Biochemist: The target is an anti-sigma factor antagonist from Verrucomicrobiota, possibly a single domain of it: MQITKSEQGSWVVLTLVGKLDNTGAAELEAALLPLLTGGSVVLDFTEIEYVASSGFRALMVGLKQQTANQGRFVLAAMSEPVRRFFDIAGLGRVFKIVNTVQSVVDGGV
The starting nanobody, numbered sequentially along its chain, is: QVQLQESGGGLVQPGGSLRLSCAASGRIPSGYLISWFRQAPGKEREFVATADEGAEFAFYADSVQGRFTVSRDNAKNTVYLQMNSLKPEDTAVYYCAIISLNRHGVITGYWGQGTQVTVSS

Co-folded model of the target and the binder:
Amino acid sequence: MQITKSEQGSWVVLTLVGKLDNTGAAELEAALLPLLTGGSVVLDFTEIEYVASSGFRALMVGLKQQTANQGRFVLAAMSEPVRRFFDIAGLGRVFKIVNTVQSVVDGGV
Amino acid sequence: QVQLQESGGGLVQPGGSLRLSCAASGRIPSGYLISWFRQAPGKEREFVATADEGAEFAFYADSVQGRFTVSRDNAKNTVYLQMNSLKPEDTAVYYCAIISLNRHGVITGYWGQGTQVTVSS
């Protein structure tokens, strides 16, 4: 999985490309660790076609740490199959999920 | 093929504790999430908790945060929901679910039959 960091306003944007499988989850967790400081982090799922349930761990670590630091942790631009999985599993009640990165940056969240 | 059975429900006084079990049989696909839901009479099914496959990380609905804990016994292929400081509002049928997404975008979910929890003096 390829991970690109950028900044838009006060938000750190991580753009994810590929599969969030076991290997991708480890890579994401490593990339997230220095960013989980109580700021604002949004993950861009535009180029993610697949999320293995084993990949969920990195997202839960990110949410847990940002919540503890009173930071923001948002997931954006999920494909329809990925979004359905989150909704059915109840994860829409756990994570803040939005349709676009821009909606977060414009102060929607 | 996957069958889930909840147990451990019952009648308990407010402030009491219960431990629900979710036992799985059959072949369970790897890479799943464990979710707990509850449904009180006349209400919609409500999210309670979700955890990764190993139950090392879990998240809870605000209404149960700090009172409920998910854990797992891999030797018995059993997931637990420890419920402490129970309140009358926790009265419901509790369901466990195993939910996965495969590489083809197909979502598979297995649900148990539920176990009744009643919190009353």
Where does it sit?

Structural biologist: On a largely helical, hydrophobic patch that includes target Phe56, Met60, Phe85, Ile88 and Leu91, bordered by Tyr50, Arg57 and Lys64. Every structure here, and every gain, loss or tie in binding, is a computational estimate. Each variant is compared with the reference, our best design so far.

Biochemist: Consider Leu33Met + Gly105Ser. In CDR1, Leu33 contacts target Ser53, Phe56, Phe85 and Leu91, while CDR3's Gly105 grazes Pro81 and Arg84. Does binding rise, fall or hold?

Structural biologist: It is predicted to hold, so the reference stands. Met33 trades target Ser53 for Met60, and Ser105 meets Pro81. One flexible hydrophobic side chain apparently substitutes for another.

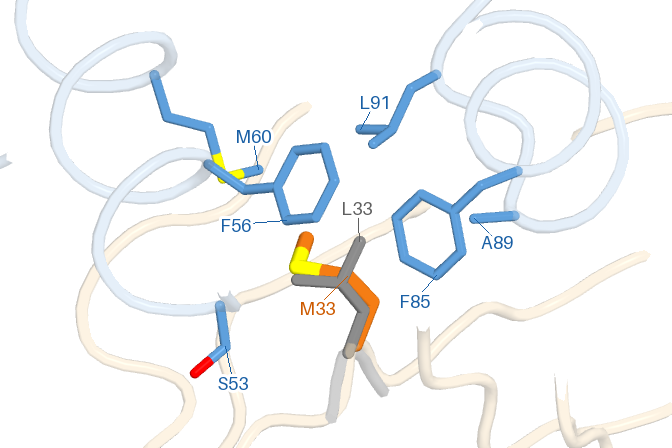
Leu33Met near target Phe56, Met60, Phe85 and Leu91, with the old side chain gray, the new one orange and target residues blue. Throughout, dashed lines are the polar contacts of just the one model drawn; the text goes by what most predictions agree on, which may be fewer bonds.

Biochemist: How does Ile99Glu + Ser100Thr stack up? In CDR3, Ile99 lies against target Phe85, Ile88 and Ala89, and Ser100 brushes Phe85.

Structural biologist: Far behind in predicted binding. No reliable pose emerges. Burying a carboxylate among hydrophobic residues is the likely problem, though Thr100 could contribute.

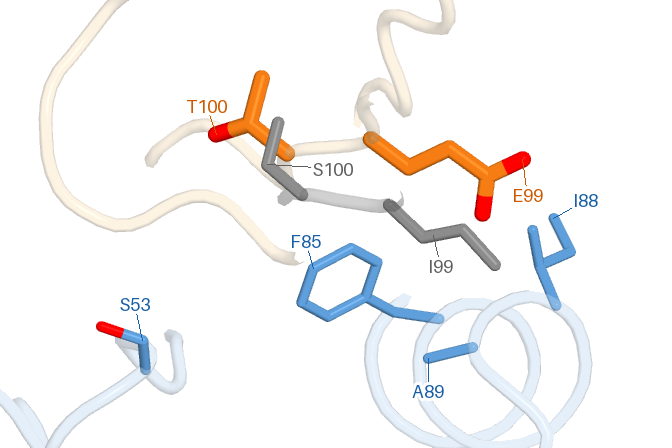
Ile99Glu + Ser100Thr with target Phe85, Ile88 and Ala89.

Biochemist: Tell me how Phe57Tyr + Leu101Met alters the interaction. CDR2's Phe57 rests on target Arg57 and Val61, and CDR3's Leu101 on Val82 and Phe85.

Structural biologist: The predicted interaction is enhanced, and this becomes the reference. Tyr57 keeps both partners, while Met101 adds target Tyr50 and Pro81. The binder's Ala58 backbone also gains a hydrogen bond to target Lys64. Methionine's reach may help, but the two mutations aren't separated.

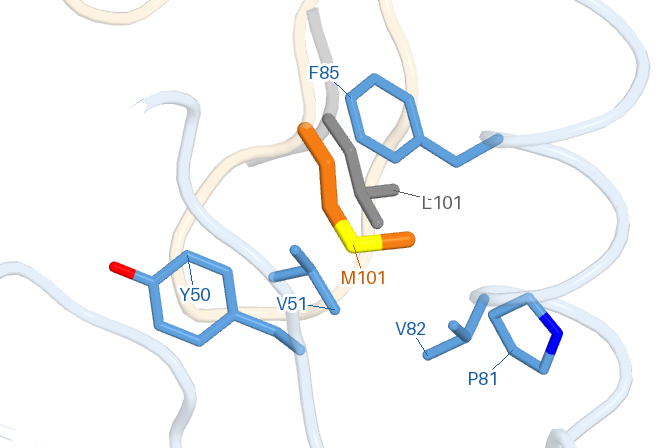
Leu101Met with target Tyr50, Pro81, Val82 and Phe85.

Biochemist: Does Thr50Lys + Gly105Asn weaken binding? CDR2's Thr50 touches target Leu91, and Gly105 skims Pro81.

Structural biologist: Yes, severely, in the prediction. Lys50 contacts target Ala89, Gly90 and Leu91, hydrogen bonding to the Ala89 backbone, and Asn105 meets Pro81. But binder Ser35 loses its own bond to that backbone, and framework Phe37 and Phe47 leave target Gly90. The long, charged lysine may crowd them out.

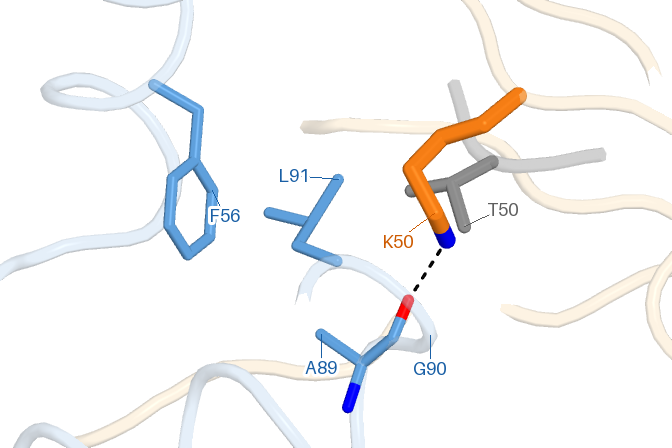
Thr50Lys with target Ala89, Gly90 and Leu91.

Biochemist: Suppose we introduce Glu56Tyr + Tyr57Asn. Glu56 forms a salt bridge with target Arg57, and Tyr57 contacts Arg57 and Val61. What happens?

Structural biologist: Predicted binding stays put. Tyr56 only grazes target Lys64, Asn57 shifts to Met60, and binder Glu53 gains a hydrogen bond to target Ser53. The salt bridge and the ring at 57 seem dispensable, or their loss is offset.

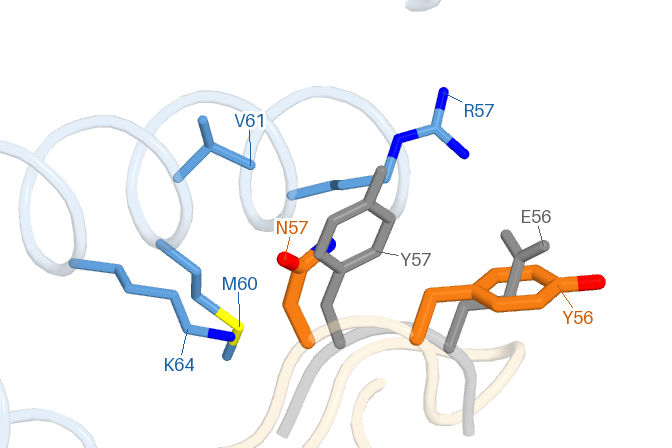
Glu56Tyr + Tyr57Asn with target Arg57, Met60, Val61 and Lys64.

Biochemist: Take Gly31Asn + Ser35Gly in CDR1. Gly31 hardly reaches target Ser53, and Ser35 hydrogen bonds to the Ala89 backbone. Is binding raised, lowered or preserved?

Structural biologist: Preserved, by the estimate. Asn31 hydrogen bonds to target Tyr50 and the Ser53 backbone, and touches Ala52. Gly35 has no lasting contact, and binder Phe37 leaves target Gly90. Gains and losses may cancel.

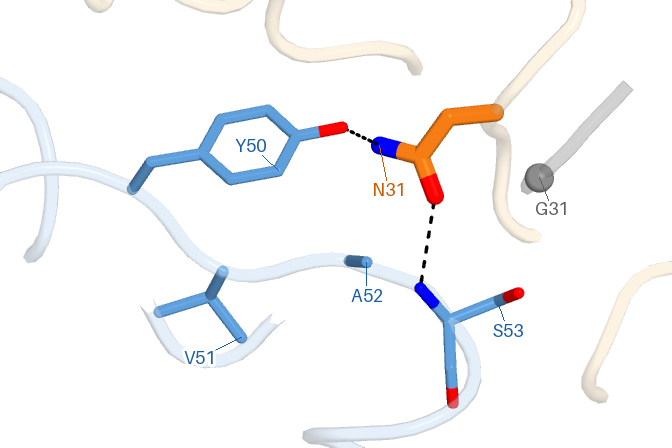
Gly31Asn with target Tyr50, Ala52 and Ser53.

Biochemist: Where does Tyr57Gly + Arg103Lys stand against the reference? Tyr57 covers target Arg57 and Val61, and CDR3's Arg103 leans on Tyr50.

Structural biologist: Behind it in predicted binding. Gly57 scarcely touches target Arg57, Lys103 just brushes Lys19, and binder Ala58 loses its bond to Lys64. Both positions give up packing, and glycine may loosen CDR2.

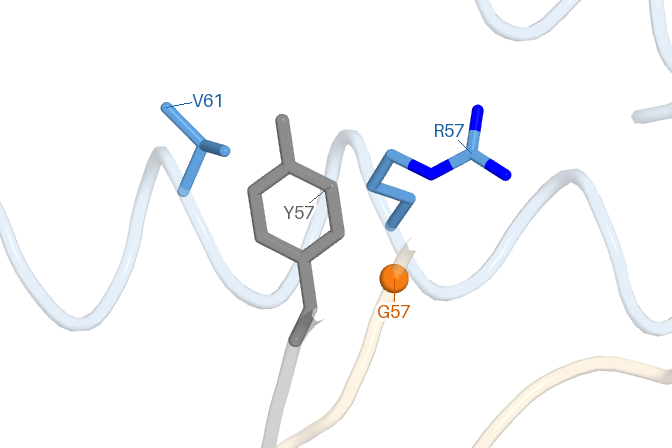
Tyr57Gly with target Arg57 and Val61.

Biochemist: How does Tyr57Phe + Ser100Phe alter the interaction? That removes the hydroxyl from the ring on target Arg57 and Val61, and enlarges a residue that grazes Phe85.

Structural biologist: The computed interaction is essentially unaltered. Phe57 retains target Arg57, and Phe100 still only grazes Phe85. Binder Phe37 and Phe47 lose target Gly90 and Val94, respectively. The hydroxyl looks inessential.

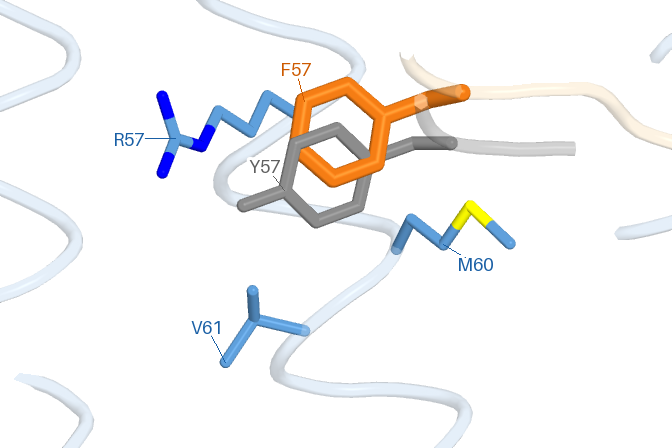
Tyr57Phe with target Arg57, Met60 and Val61.

Biochemist: Does Phe59Asn + Arg103Leu weaken binding? CDR2's Phe59 spans target Met60, Leu63, Lys64 and Val94, and Arg103 contacts Tyr50.

Structural biologist: No, predicted binding looks unaffected. Asn59 keeps target Met60 and Val94, Leu103 contacts Lys19 and Tyr50, and binder Gly31 gains a backbone hydrogen bond with target Ser53. These additions might compensate for the missing ring.

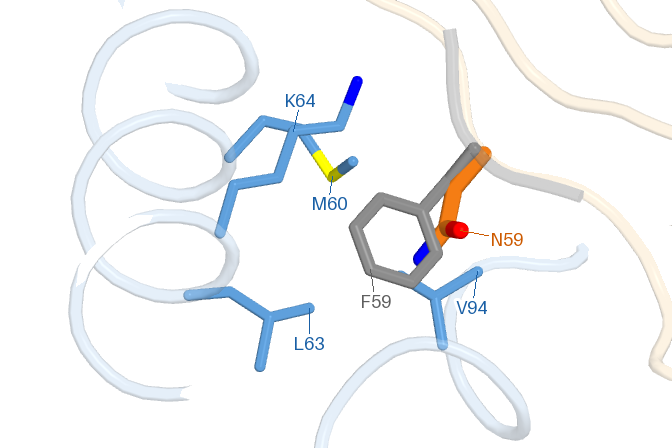
Phe59Asn with target Met60, Leu63, Lys64 and Val94.

Biochemist: What happens with Phe59Tyr + Met101Arg? Phe59 has those same partners, and Met101 nestles among target Tyr50, Pro81, Val82 and Phe85.

Structural biologist: Predicted binding decreases. Arg101 keeps only target Tyr50. Tyr59 and binder Ala58 both lose Lys64, although the Gly31 backbone bond appears again. A charge probably suits the hydrophobic niche at 101 poorly, but Tyr59 may share the blame.

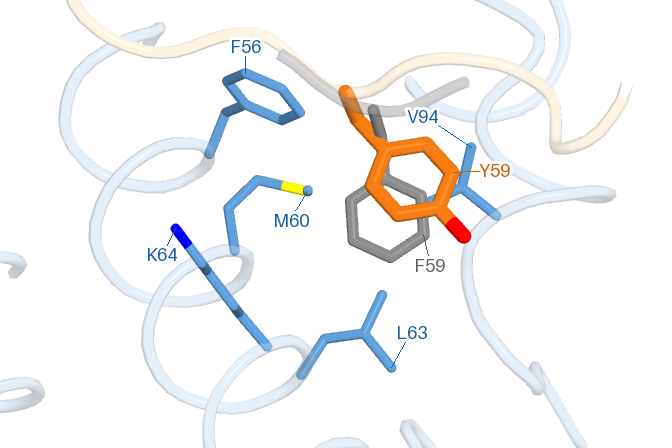
Phe59Tyr with target Met60, Leu63, Lys64 and Val94.

Biochemist: Consider Ala58Asp + Ser100Leu. The backbone of Ala58 hydrogen bonds to target Lys64, and Ser100 skims Phe85. Does binding rise, fall or hold?

Structural biologist: It is predicted to fall. Asp58 makes only glancing contact with target Lys64, as does Leu100 with Ser53 and Phe85, and binder Thr50 leaves target Leu91. The lost hydrogen bond and packing could explain it.

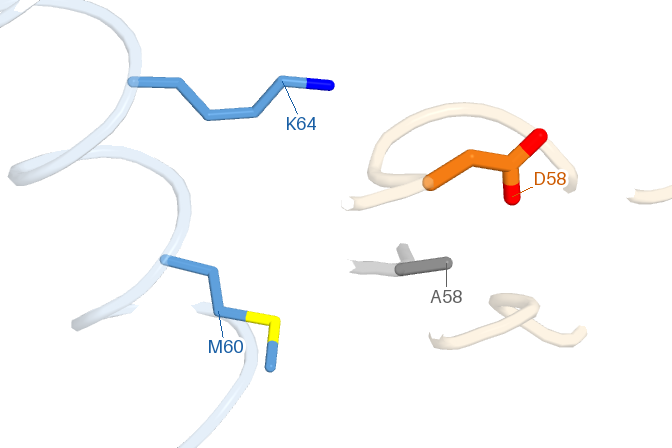
Ala58Asp with target Met60 and Lys64.

Biochemist: How does Ser100Tyr + Gly109Asp stack up? Ser100 is marginal at target Phe85, and Gly109, also in CDR3, has no consistent partner.

Structural biologist: Ahead in predicted binding, so it becomes the reference. Tyr100 remains marginal, while Asp109 settles against target Ile88. Binder Gly31 gains its backbone bond with Ser53, and Ser35 loses its bond to Ala89. Replacing glycine might steady the loop, though neither mutation is isolated.

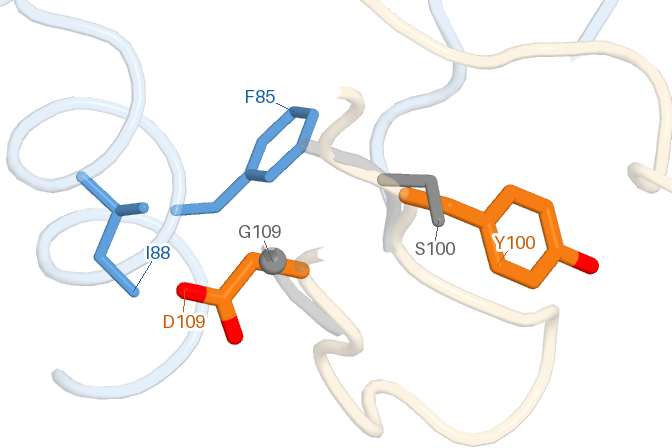
Ser100Tyr + Gly109Asp with target Phe85 and Ile88.

Biochemist: Tell me what Tyr32Ile + Leu33Phe does to the interaction. Tyr32 brushes target Ser53, and Leu33 now sits on Ser53, Phe56 and Phe85.

Structural biologist: The predicted interaction is greatly diminished. Yet the Ile32 backbone bonds to target Ser53, and Phe33 adds Ala52, Ala89 and Leu91. Binder Thr50, however, loses target Phe56 and Leu91. A rigid ring may overfill space that accepts leucine or methionine, or losing Tyr32 may disturb CDR1.

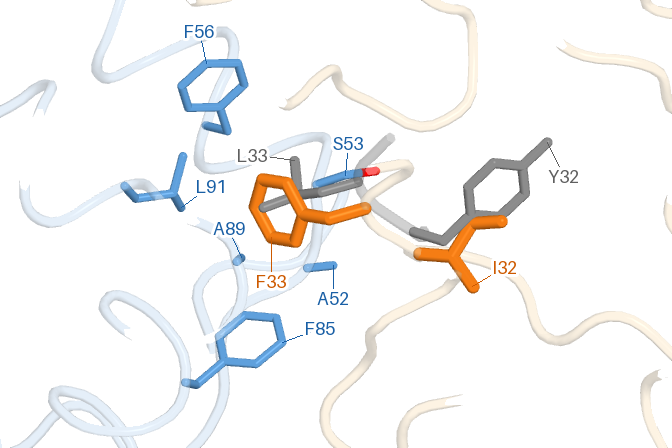
Tyr32Ile + Leu33Phe with target Ser53, Phe56, Phe85 and Leu91.

Biochemist: Does Ile107Val + Thr108Tyr weaken binding? In CDR3, Ile107 contacts target Pro81, Arg84 and Phe85, while Thr108 has no regular partner.

Structural biologist: No, it is predicted to strengthen it, and both carry forward. Val107 keeps target Pro81 and Phe85, Tyr108 stays clear, and binder Ser35 recovers its bond to the Ala89 backbone. The loop may seat better, but the contacts explain little.

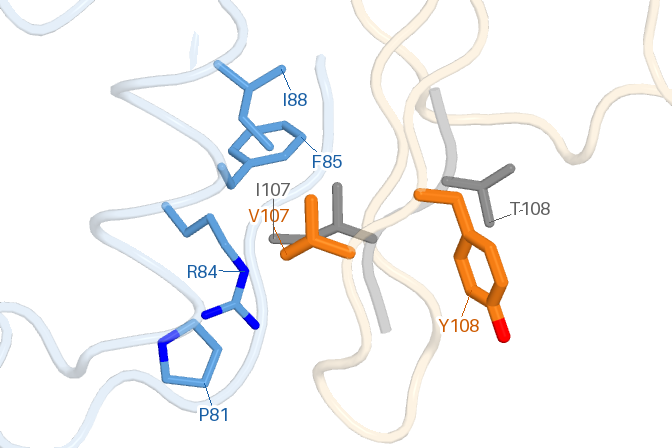
Ile107Val + Thr108Tyr with target Pro81, Arg84 and Phe85.

Biochemist: Suppose we introduce Ala58Asp + Met101Val. Ala58 now only grazes target Met60 and Lys64, and Met101 still contacts Tyr50, Pro81, Val82 and Phe85. What happens?

Structural biologist: Predicted binding drops sharply. Asp58 gains a salt bridge and a backbone hydrogen bond with target Lys64, but Val101 reaches only Ala52 and Phe85, and binder Thr50 loses a bond to the Ala89 backbone. Valine is probably too short, though Asp58 also appears in an earlier weaker variant.

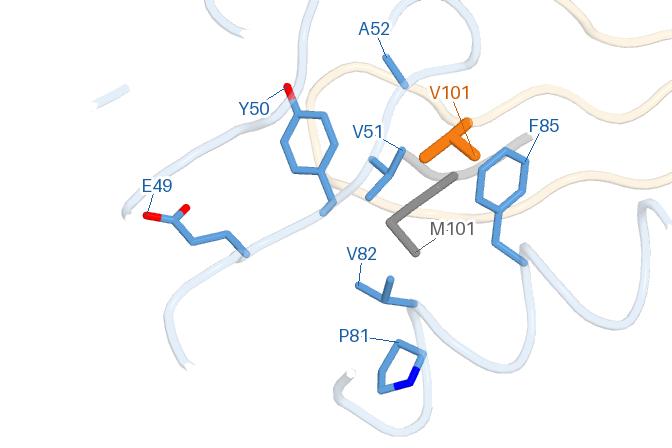
Met101Val with target Tyr50, Ala52, Pro81, Val82 and Phe85.

Biochemist: Take Ile34Val + Gly54Asn, in CDR1 and CDR2. Neither original residue steadily touches the target. Is binding raised, lowered or preserved?

Structural biologist: Raised, by the estimate, making this the reference. Neither new residue has a steady contact either. Binder Leu33, Ser35 and Phe47 gain packing against target Leu91, Ala89 and Arg93, respectively, while Tyr32 and Thr50 lose hydrogen bonds. The effect is presumably indirect, through loop positioning.

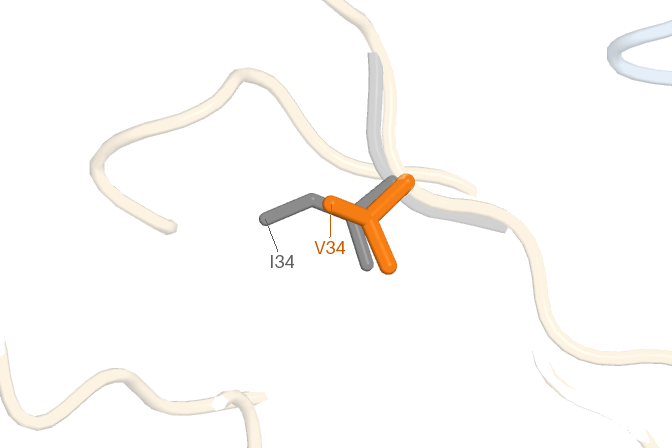
Ile34Val, with no target residue close enough to be drawn.

Biochemist: Which design is best overall?

Structural biologist: That last one, with a confidently modelled interface and far better predicted binding than the start. It carries Ile34Val + Gly54Asn + Phe57Tyr + Ser100Tyr + Leu101Met + Ile107Val + Thr108Tyr + Gly109Asp: QVQLQESGGGLVQPGGSLRLSCAASGRIPSGYLVSWFRQAPGKEREFVATADENAEYAFYADSVQGRFTVSRDNAKNTVYLQMNSLKPEDTAVYYCAIIYMNRHGVVYDYWGQGTQVTVSS

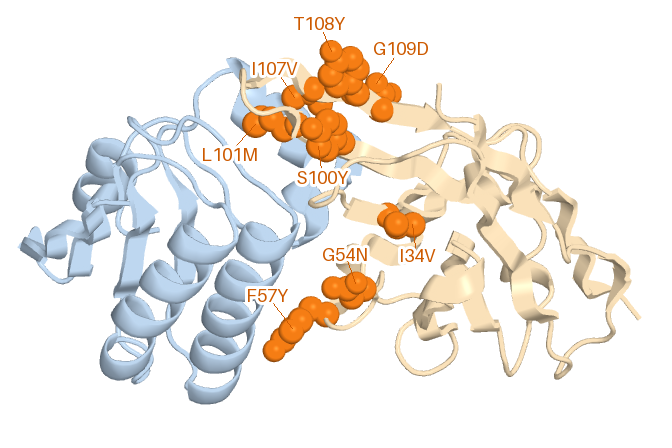
The final complex, with the target pale blue, the binder pale orange and side chains that differ from the start as orange spheres.

Biochemist: So what does this target want from a binder?

Structural biologist: The predictions favor well-fitted hydrophobic side chains around target Phe85: leucine or methionine at binder position 33, isoleucine at 99, long, flexible methionine at 101, and valine at 107. Small, polar Ser35 and Thr50 suit the target's Ala89 to Leu91 stretch, beside framework Phe47. Binder Gly31 bonds to target Ser53 through its backbone, and Asp109 rests on Ile88. Tyr57 and Phe59 cover the helix bearing target Arg57 and Met60, though each can give way to asparagine in the pairings tried.

Since mutations come in pairs, the cautions are inferences: avoid charges at binder 50, 58, 99 and 101, a ring at 33, glycine at 57 and a short side chain at 101. Extra contacts or a new salt bridge don't guarantee better predicted binding, and residues that never steadily touch the target can still improve it.